Designing a minibinder against a RelE-like toxin

The surface to be covered on the putative RelE-like toxin protein of Escherichia coli consists of a strand near its N-terminus and the helices beside it. It mixes hydrophobic side chains with glutamines, lysines and arginines. The binder is a 63-residue minibinder. All structures and binding outcomes described here are computed predictions rather than measurements.

Target sequence: MRYQVKFREDALKEWQKLDKAIQQQFAKKLKKCCDNPHIPSAKLRGIKDCYKIKLRASGFRLVYQVIDEQLIIAVVAVGKRERSDVYNLASERMR

Starting binder: RPAAVAVQFKPRSDASIREVFVLLEPDGRAEFFAFFYDGTAREVELDPDDRREAIRLARRALQ

In silico complex, binder last:
């Protein structure tokens, strides 16, 4: 089964501010997640059904939620570690 | 509520492209991230017929 990616409005605004190189790196990882989004080592504690993608060289992070019933990966937040607390943003957006 | 969608699309006009990740924004803008069989990936512009079909598929996914 193959998941589709959808963006929350606030996450889309963050995505649009990323350099193209960063967008391409995330797109590659998101495409791979569409085949199997349940990656245990990436699962976040404290935010239900959410996972992280890290770009280690650049310090960017992305949080997505898996919605199995609809086969959707919902991008919840994206940003650079030092400029925003992406995990806190994701937690607030998921309440 | 989702504001944009990304779907996977196989273009007809370029056999070197394995697949395109199509991002459709709420204002109708579309971005196309191509993944090539040689392992490279980059943003591309699609042939008009492929672009139209990719956007049609992405809009259907929003429903």
């Amino acid at each position: 089964m193959r998941y589709q990616v959808k963006f929350r409005e606030d996450a889309l605004k963050e995505w649009q501010k990323l350099d193209k190189a960063i967008q391409q790196q995330f797109a590659k990882k998101l495409k791979k997640c569409c085949d199997n989004p349940h990656i245990p080592s990436a699962k976040l504690r404290g935010i239900k059904d959410c996972y992280k993608i890290k770009l280690r060289a650049s310090g960017f992070r992305l949080v997505y939620q898996v919605i199995d019933e609809q086969l959707i990966i919902a991008v919840v937040a994206v940003g650079k570690r030092e400029r925003s607390d992406v995990y806190n943003l994701a937690s607030e957006r998921m309440r | 509520r989702p504001a944009a969608v990304a779907v996977q699309f196989k273009p007809r006009s370029d056999a070197s492209i394995r697949e395109v990740f199509v991002l459709l924004e709420p204002d109708g803008r579309a971005e196309f991230f191509a993944f090539f069989y040689d392992g490279t990936a980059r943003e591309v512009e699609l042939d008009p017929d492929d672009r139209r079909e990719a956007i049609r598929l992405a809009r259907r996914a929003l429903q």

The target strand includes Q4, V5, K6 and F7, flanked by R2 and R8, and the helical part of the site runs from E9 to C34. Each step edits the parent, meaning the best binder so far, and is judged against it.

1. Q8P places proline in the binder's first strand. The starting design has no reliable docked position, so the contacts of Q8 are unknown. The variant is predicted to bind more loosely than the parent and is dropped. It cannot be placed reliably either. Proline lacks a backbone NH and often disrupts strands, which may be the cost here.

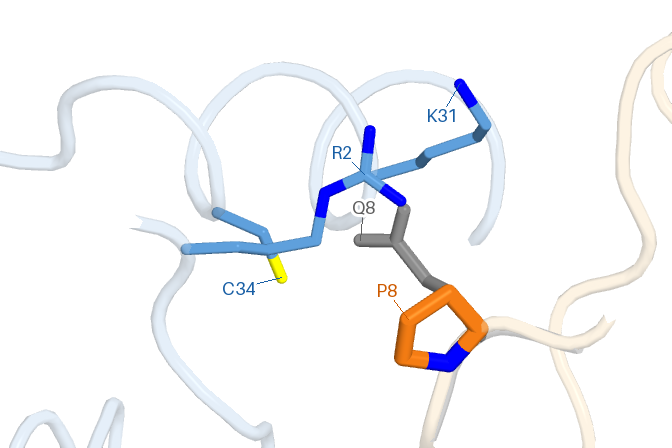
Q8P near target R2, K31 and C34, with the old side chain in gray, the new one in orange and target residues in blue. Dashes in these pictures mark polar contacts in a single prediction; the text goes by what most predictions agree on, which may be fewer bonds.

2. A6Q and R18P alter the binder's first and second strands, where neither old residue has a known partner. The predicted verdict is detrimental, and the parent stays. The docking remains uncertain. A proline in a strand is again a plausible cause, but the two edits cannot be separated.

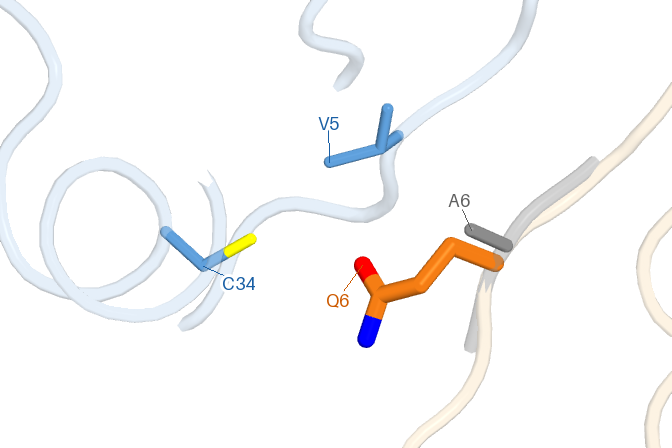
A6Q with target V5 and C34.

3. P26L replaces a binder loop proline whose contacts are likewise unknown. The binder bearing it is expected to stick about as well as the parent, so the edit is not kept. L26 makes no consistent contact with the target, which may be why its added hydrophobic surface brings nothing.

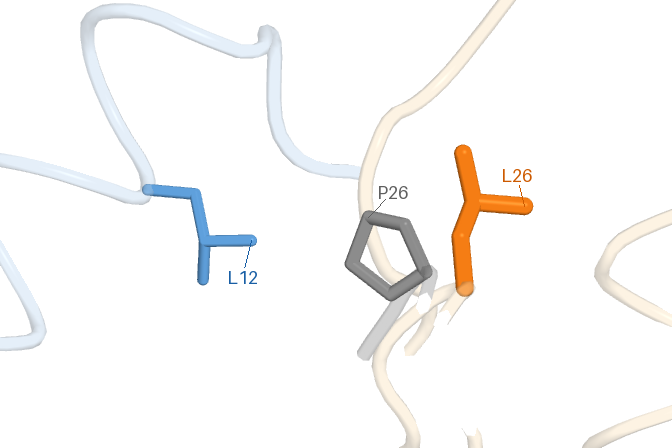
P26L with target L12.

4. F21Y and F33W enlarge aromatic residues in the binder's second and third strands, neither yet assigned any contacts. Binding is predicted to worsen, and both edits are discarded. No trustworthy arrangement of the complex emerges, so contacts cannot explain the loss.

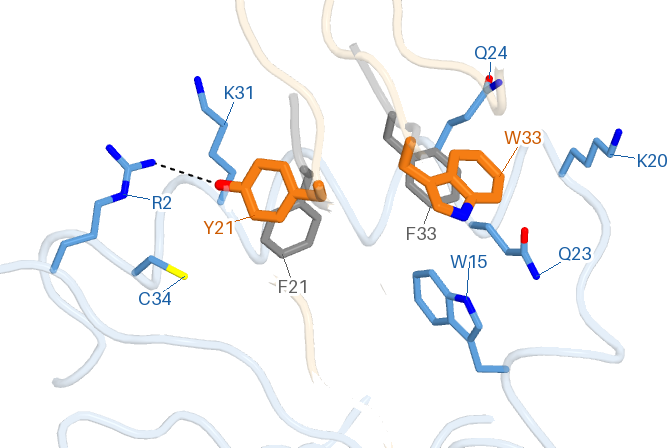
F21Y and F33W with target residues including W15, Q23, Q24, K31 and C34.

5. A3Y and E25L replace a small residue in the binder's first strand and an acid in its second, both with unknown partners. The modelled interface is about equal to that of the parent, which is retained. Adding nonpolar surface this way still leaves the binder's placement unresolved.

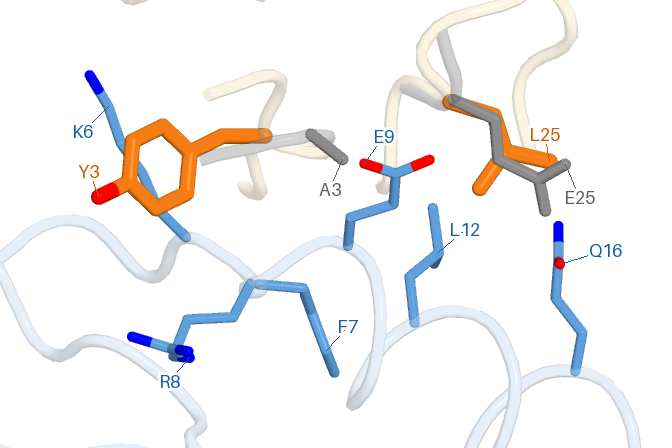
A3Y and E25L with target K6, F7, R8, E9, L12 and Q16.

6. A6D puts a negative charge in the binder's first strand, in place of an alanine with no established contacts. Predicted binding is on par with the parent, and the edit is left behind. Although the target site is rich in basic residues, this acid does not settle the binder into a definite position.

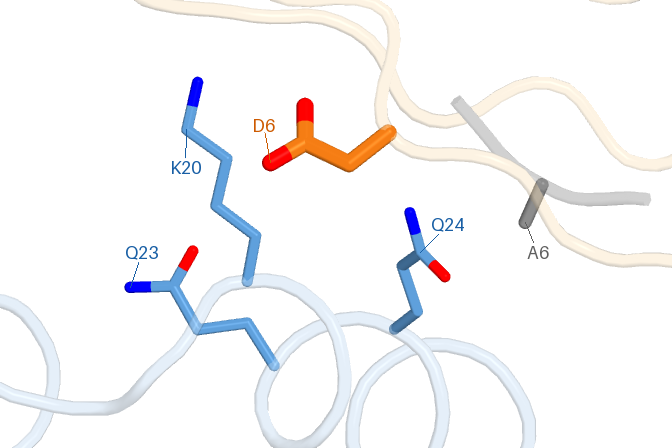
A6D with target K20, Q23 and Q24, the old binder laid onto the new pose.

7. F33H and E43Q put a smaller, polar ring in the binder's third strand and remove a charge from its fourth. Neither old residue has a dependable location on the target. The computed verdict is beneficial, and this variant becomes the parent. The binder now has a defined position: H33 rests against target Q23, Q24 and A27, and Q43 hydrogen-bonds to target Q23. Neutral polar groups may suit this glutamine-rich helix, though neither edit can be credited alone.

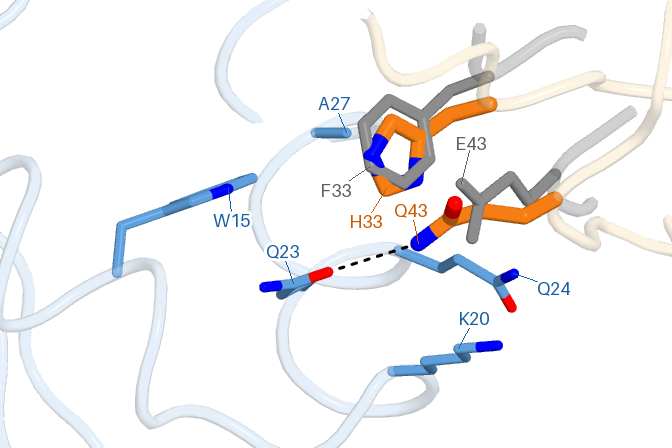
F33H and E43Q with target W15, K20, Q23, Q24 and A27.

8. A6M and H33W both add bulk. Binder A6 touches target V5 and pairs with its backbone, while H33 lies on target Q23, Q24 and A27. The edited binder is predicted to stick slightly less well than the parent and is set aside. M6 keeps the alanine's contacts and also reaches target F7 and W15. W33 trades target A27 for K20, and binder F21 loses target V5 and A27 while gaining C34. The large indole may disturb neighboring packing, but its effect is not isolated.

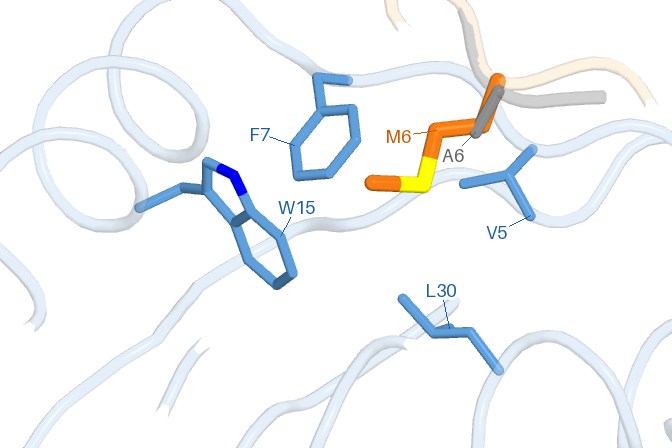
A6M with target V5, F7, W15 and L30.

9. A6M now comes with F21W. In the parent, A6 pairs with target V5, and F21 lies against target V5, A27, L30 and K31. Predicted binding holds, and the parent is unchanged. M6 again reaches target F7 and W15, while W21 gains target C34 and gives up A27. Binder A61 also loses its backbone hydrogen bond to target K6. The gains and losses may cancel, a reminder that larger side chains can rearrange an interface without improving it.

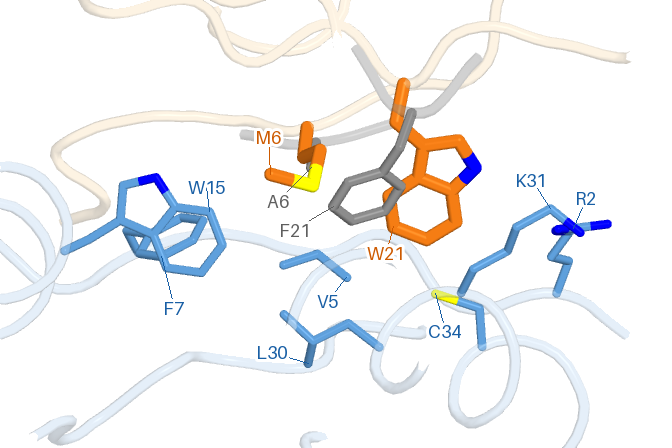
A6M and F21W with target residues including V5, F7, W15, L30, K31 and C34.

10. Q8D replaces a binder glutamine that touches target R2 and K31, hydrogen-bonding to R2 and to the backbone of K31. The computed interface is about as good as the parent's, so Q8 stays. D8 forms salt bridges with both basic residues. These probably just substitute for the glutamine's interactions, since charged groups must shed water to pair and often yield little net gain at a surface.

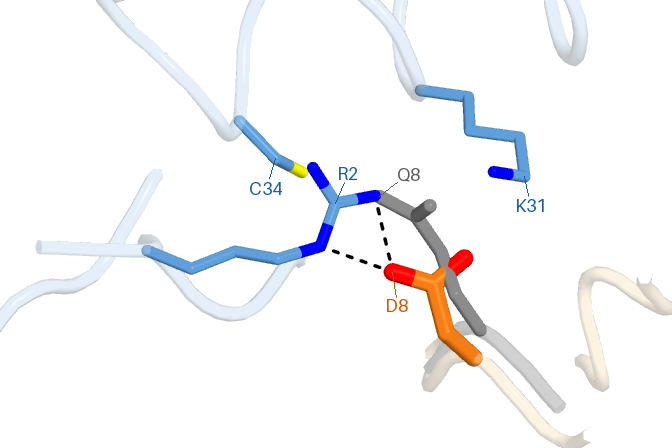
Q8D with target R2, K31 and C34.

11. A3V accompanies H33F, a return to the starting ring. Binder A3, in the first strand, pairs with the backbone of target F7 and touches E9 and L12, while H33 sits on target Q23, Q24 and A27. The variant is predicted to bind slightly more tightly and becomes the parent. V3 keeps the alanine's partners, and F33 adds target W15 to those of the histidine. Valine favors strands and phenylalanine packs well against tryptophan, so either edit could account for the small gain.

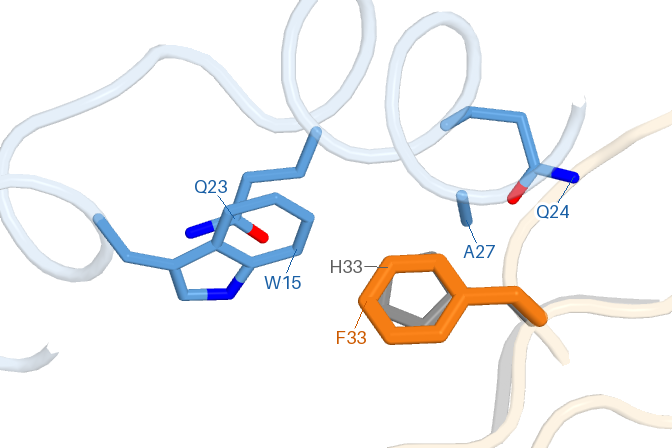
H33F with target W15, Q23, Q24 and A27.

12. P2Y changes the loop just ahead of the binder's first strand, where proline touches only target K6. The predicted effect is strongly beneficial, and the edit is carried forward. Y2 lies across target K6, F7 and R8 and extends to A74 on another strand. Its broad ring probably covers nonpolar surface that proline cannot reach, including the hydrocarbon stems of the lysine and arginine. Because the edit comes alone, the gain can be assigned to it.

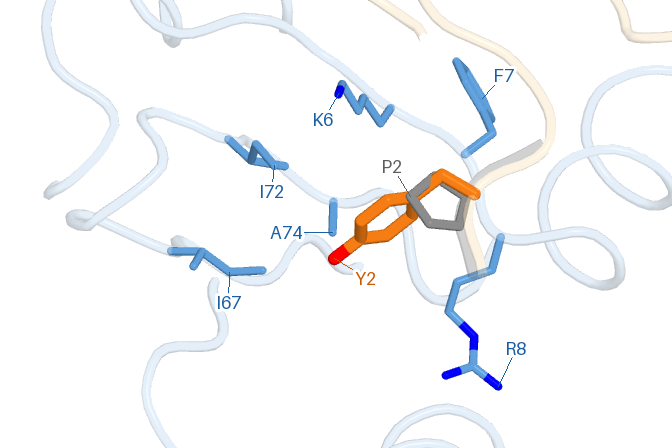
P2Y with target K6, F7, R8, I67, I72 and A74.

13. Q43E restores the starting acid in the fourth strand. Binder Q43 touches target K20, hydrogen-bonds to Q23 and uses its backbone to bond to Q24. The binder bearing E43 is expected to stick as well as the parent, which keeps Q43. Only the backbone bond survives, suggesting that the side-chain contacts matter little in this design. Both edits from step 7 have now been reversed without a predicted penalty, so their earlier benefit may have depended on the surrounding sequence.

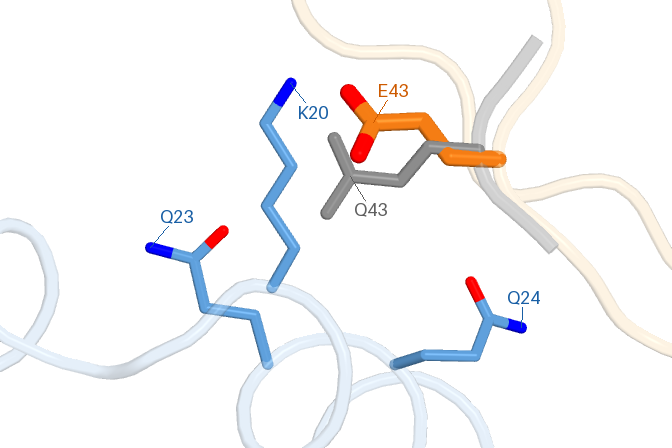
Q43E with target K20, Q23 and Q24.

14. A61W puts a large ring on the binder's helix, where the backbone of A61 hydrogen-bonds to target K6. Modelled binding worsens, and the edit is rejected. W61 keeps that bond and adds contact with target Q4, while binder R1 gains a salt bridge to target E9. These contacts do not explain the decline, though the helix may have trouble accommodating the bulk.

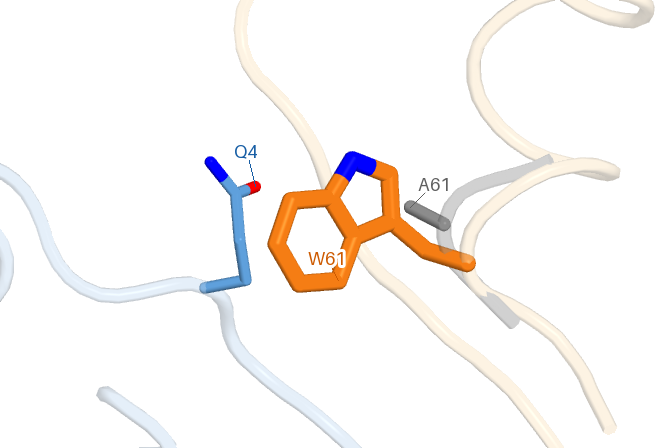
A61W with target Q4.

15. Y2I substitutes a branched aliphatic side chain for the binder ring that covers target K6, F7, R8 and A74. The interface is predicted to be worse than the parent's, so Y2 remains. I2 touches target K6 and R8 but misses F7 and A74, and new bonds between binder R1 and target E9 do not compensate. Taken with the earlier proline, this suggests that position 2 needs the reach and flat face of a ring as well as nonpolar character.

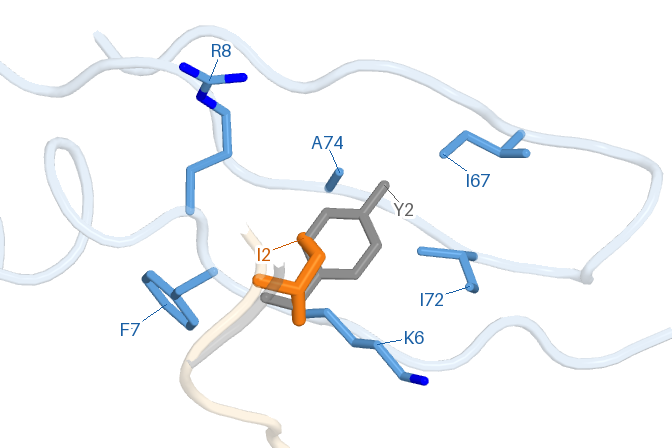
Y2I with target K6, F7, R8, I67, I72 and A74.

16. V3S puts a small polar residue where binder valine pairs with the backbone of target F7 and rests on E9 and L12. The variant is predicted to bind far more loosely than the parent and is dropped. S3 retains the backbone bond and the contact with target E9 but loses L12. Farther away, binder F21 loses target V5, and binder Q8 no longer lies against target R2 and K31. Less hydrophobic contact and a weaker strand preference may together unsettle the paired strand.

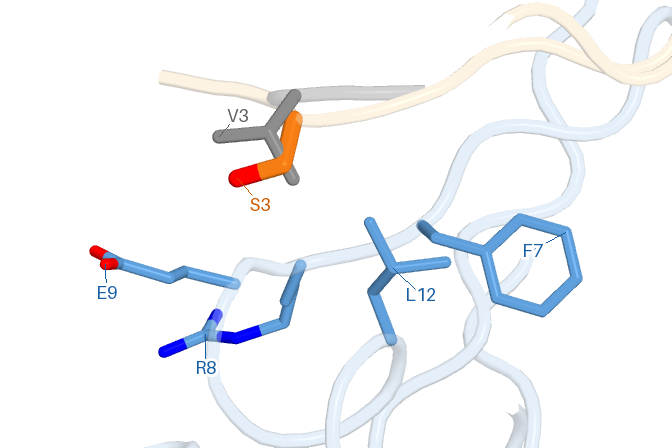
V3S with target F7, R8, E9 and L12.

17. R29S and F36Y both fall in the binder's third strand, where R29 only grazes target Q16 and F36 has no lasting target partner. The computed verdict is inconsequential, and neither edit is kept. S29 and Y36 make no persistent contact with the target, so these positions probably lie outside the working interface.

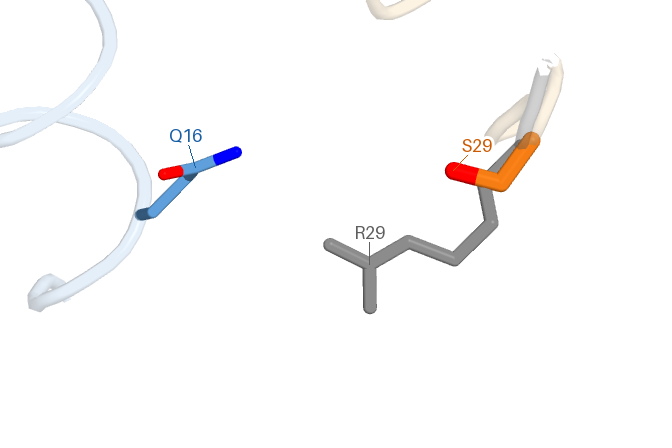
R29S with target Q16.

18. V3M and Q8D alter both ends of the first strand. Binder V3 pairs with target F7 and touches E9 and L12, while Q8 engages target R2 and K31. The binder bearing both edits is predicted to stick far worse than the parent, which stands. M3 keeps the backbone bond and target E9 but loses L12. D8 forms its salt bridges again, and binder F21 loses target L30 and C34. Q8D alone made little difference on an earlier parent, so V3M is the likelier cause. Methionine is hydrophobic, but its long, flexible chain may not sit against target L12 as compact valine does.

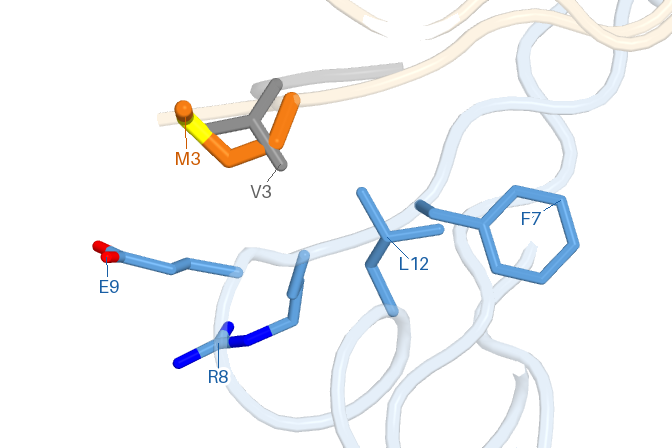
V3M with target F7, R8, E9 and L12.

The best design overall is the one from step 12, which differs from the start by P2Y, A3V and E43Q. It is predicted to bind far better than the starting binder, and its interface is modelled with confidence.

Final binder: RYVAVAVQFKPRSDASIREVFVLLEPDGRAEFFAFFYDGTARQVELDPDDRREAIRLARRALQ

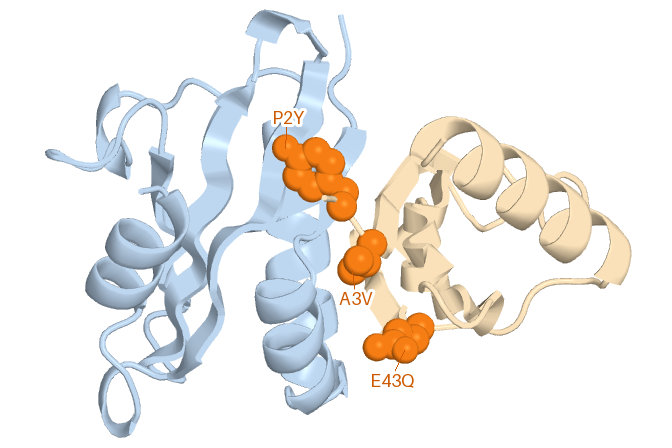
The whole final complex, with the target in pale blue, the binder in pale orange and side chains that differ from the start as orange spheres.

For this target, the predictions favor a binder whose first strand pairs with the target's strand, joining the backbone of binder V3 and A4 to target F7 and that of binder A6 to target V5. The clearest side-chain preferences lie at the start of this pairing. Position 2 favors an aromatic ring, here tyrosine, that reaches target F7 and A74. Position 3 favors a compact nonpolar residue, here valine, that stays against target L12.

Over the target's helices, the favored design uses phenylalanines: binder F21 on target V5, A27, L30, K31 and C34, and binder F33 on target W15, Q23, Q24 and A27. The polar positions are more tolerant, with glutamine or aspartate serving at binder position 8 and glutamine or glutamate at 43. The predictions argue against serine and probably methionine at position 3, isoleucine at 2, tryptophan at 61 and proline within the strands. Variants with larger rings at 21 or 33, or with added salt bridges, bring no predicted gain.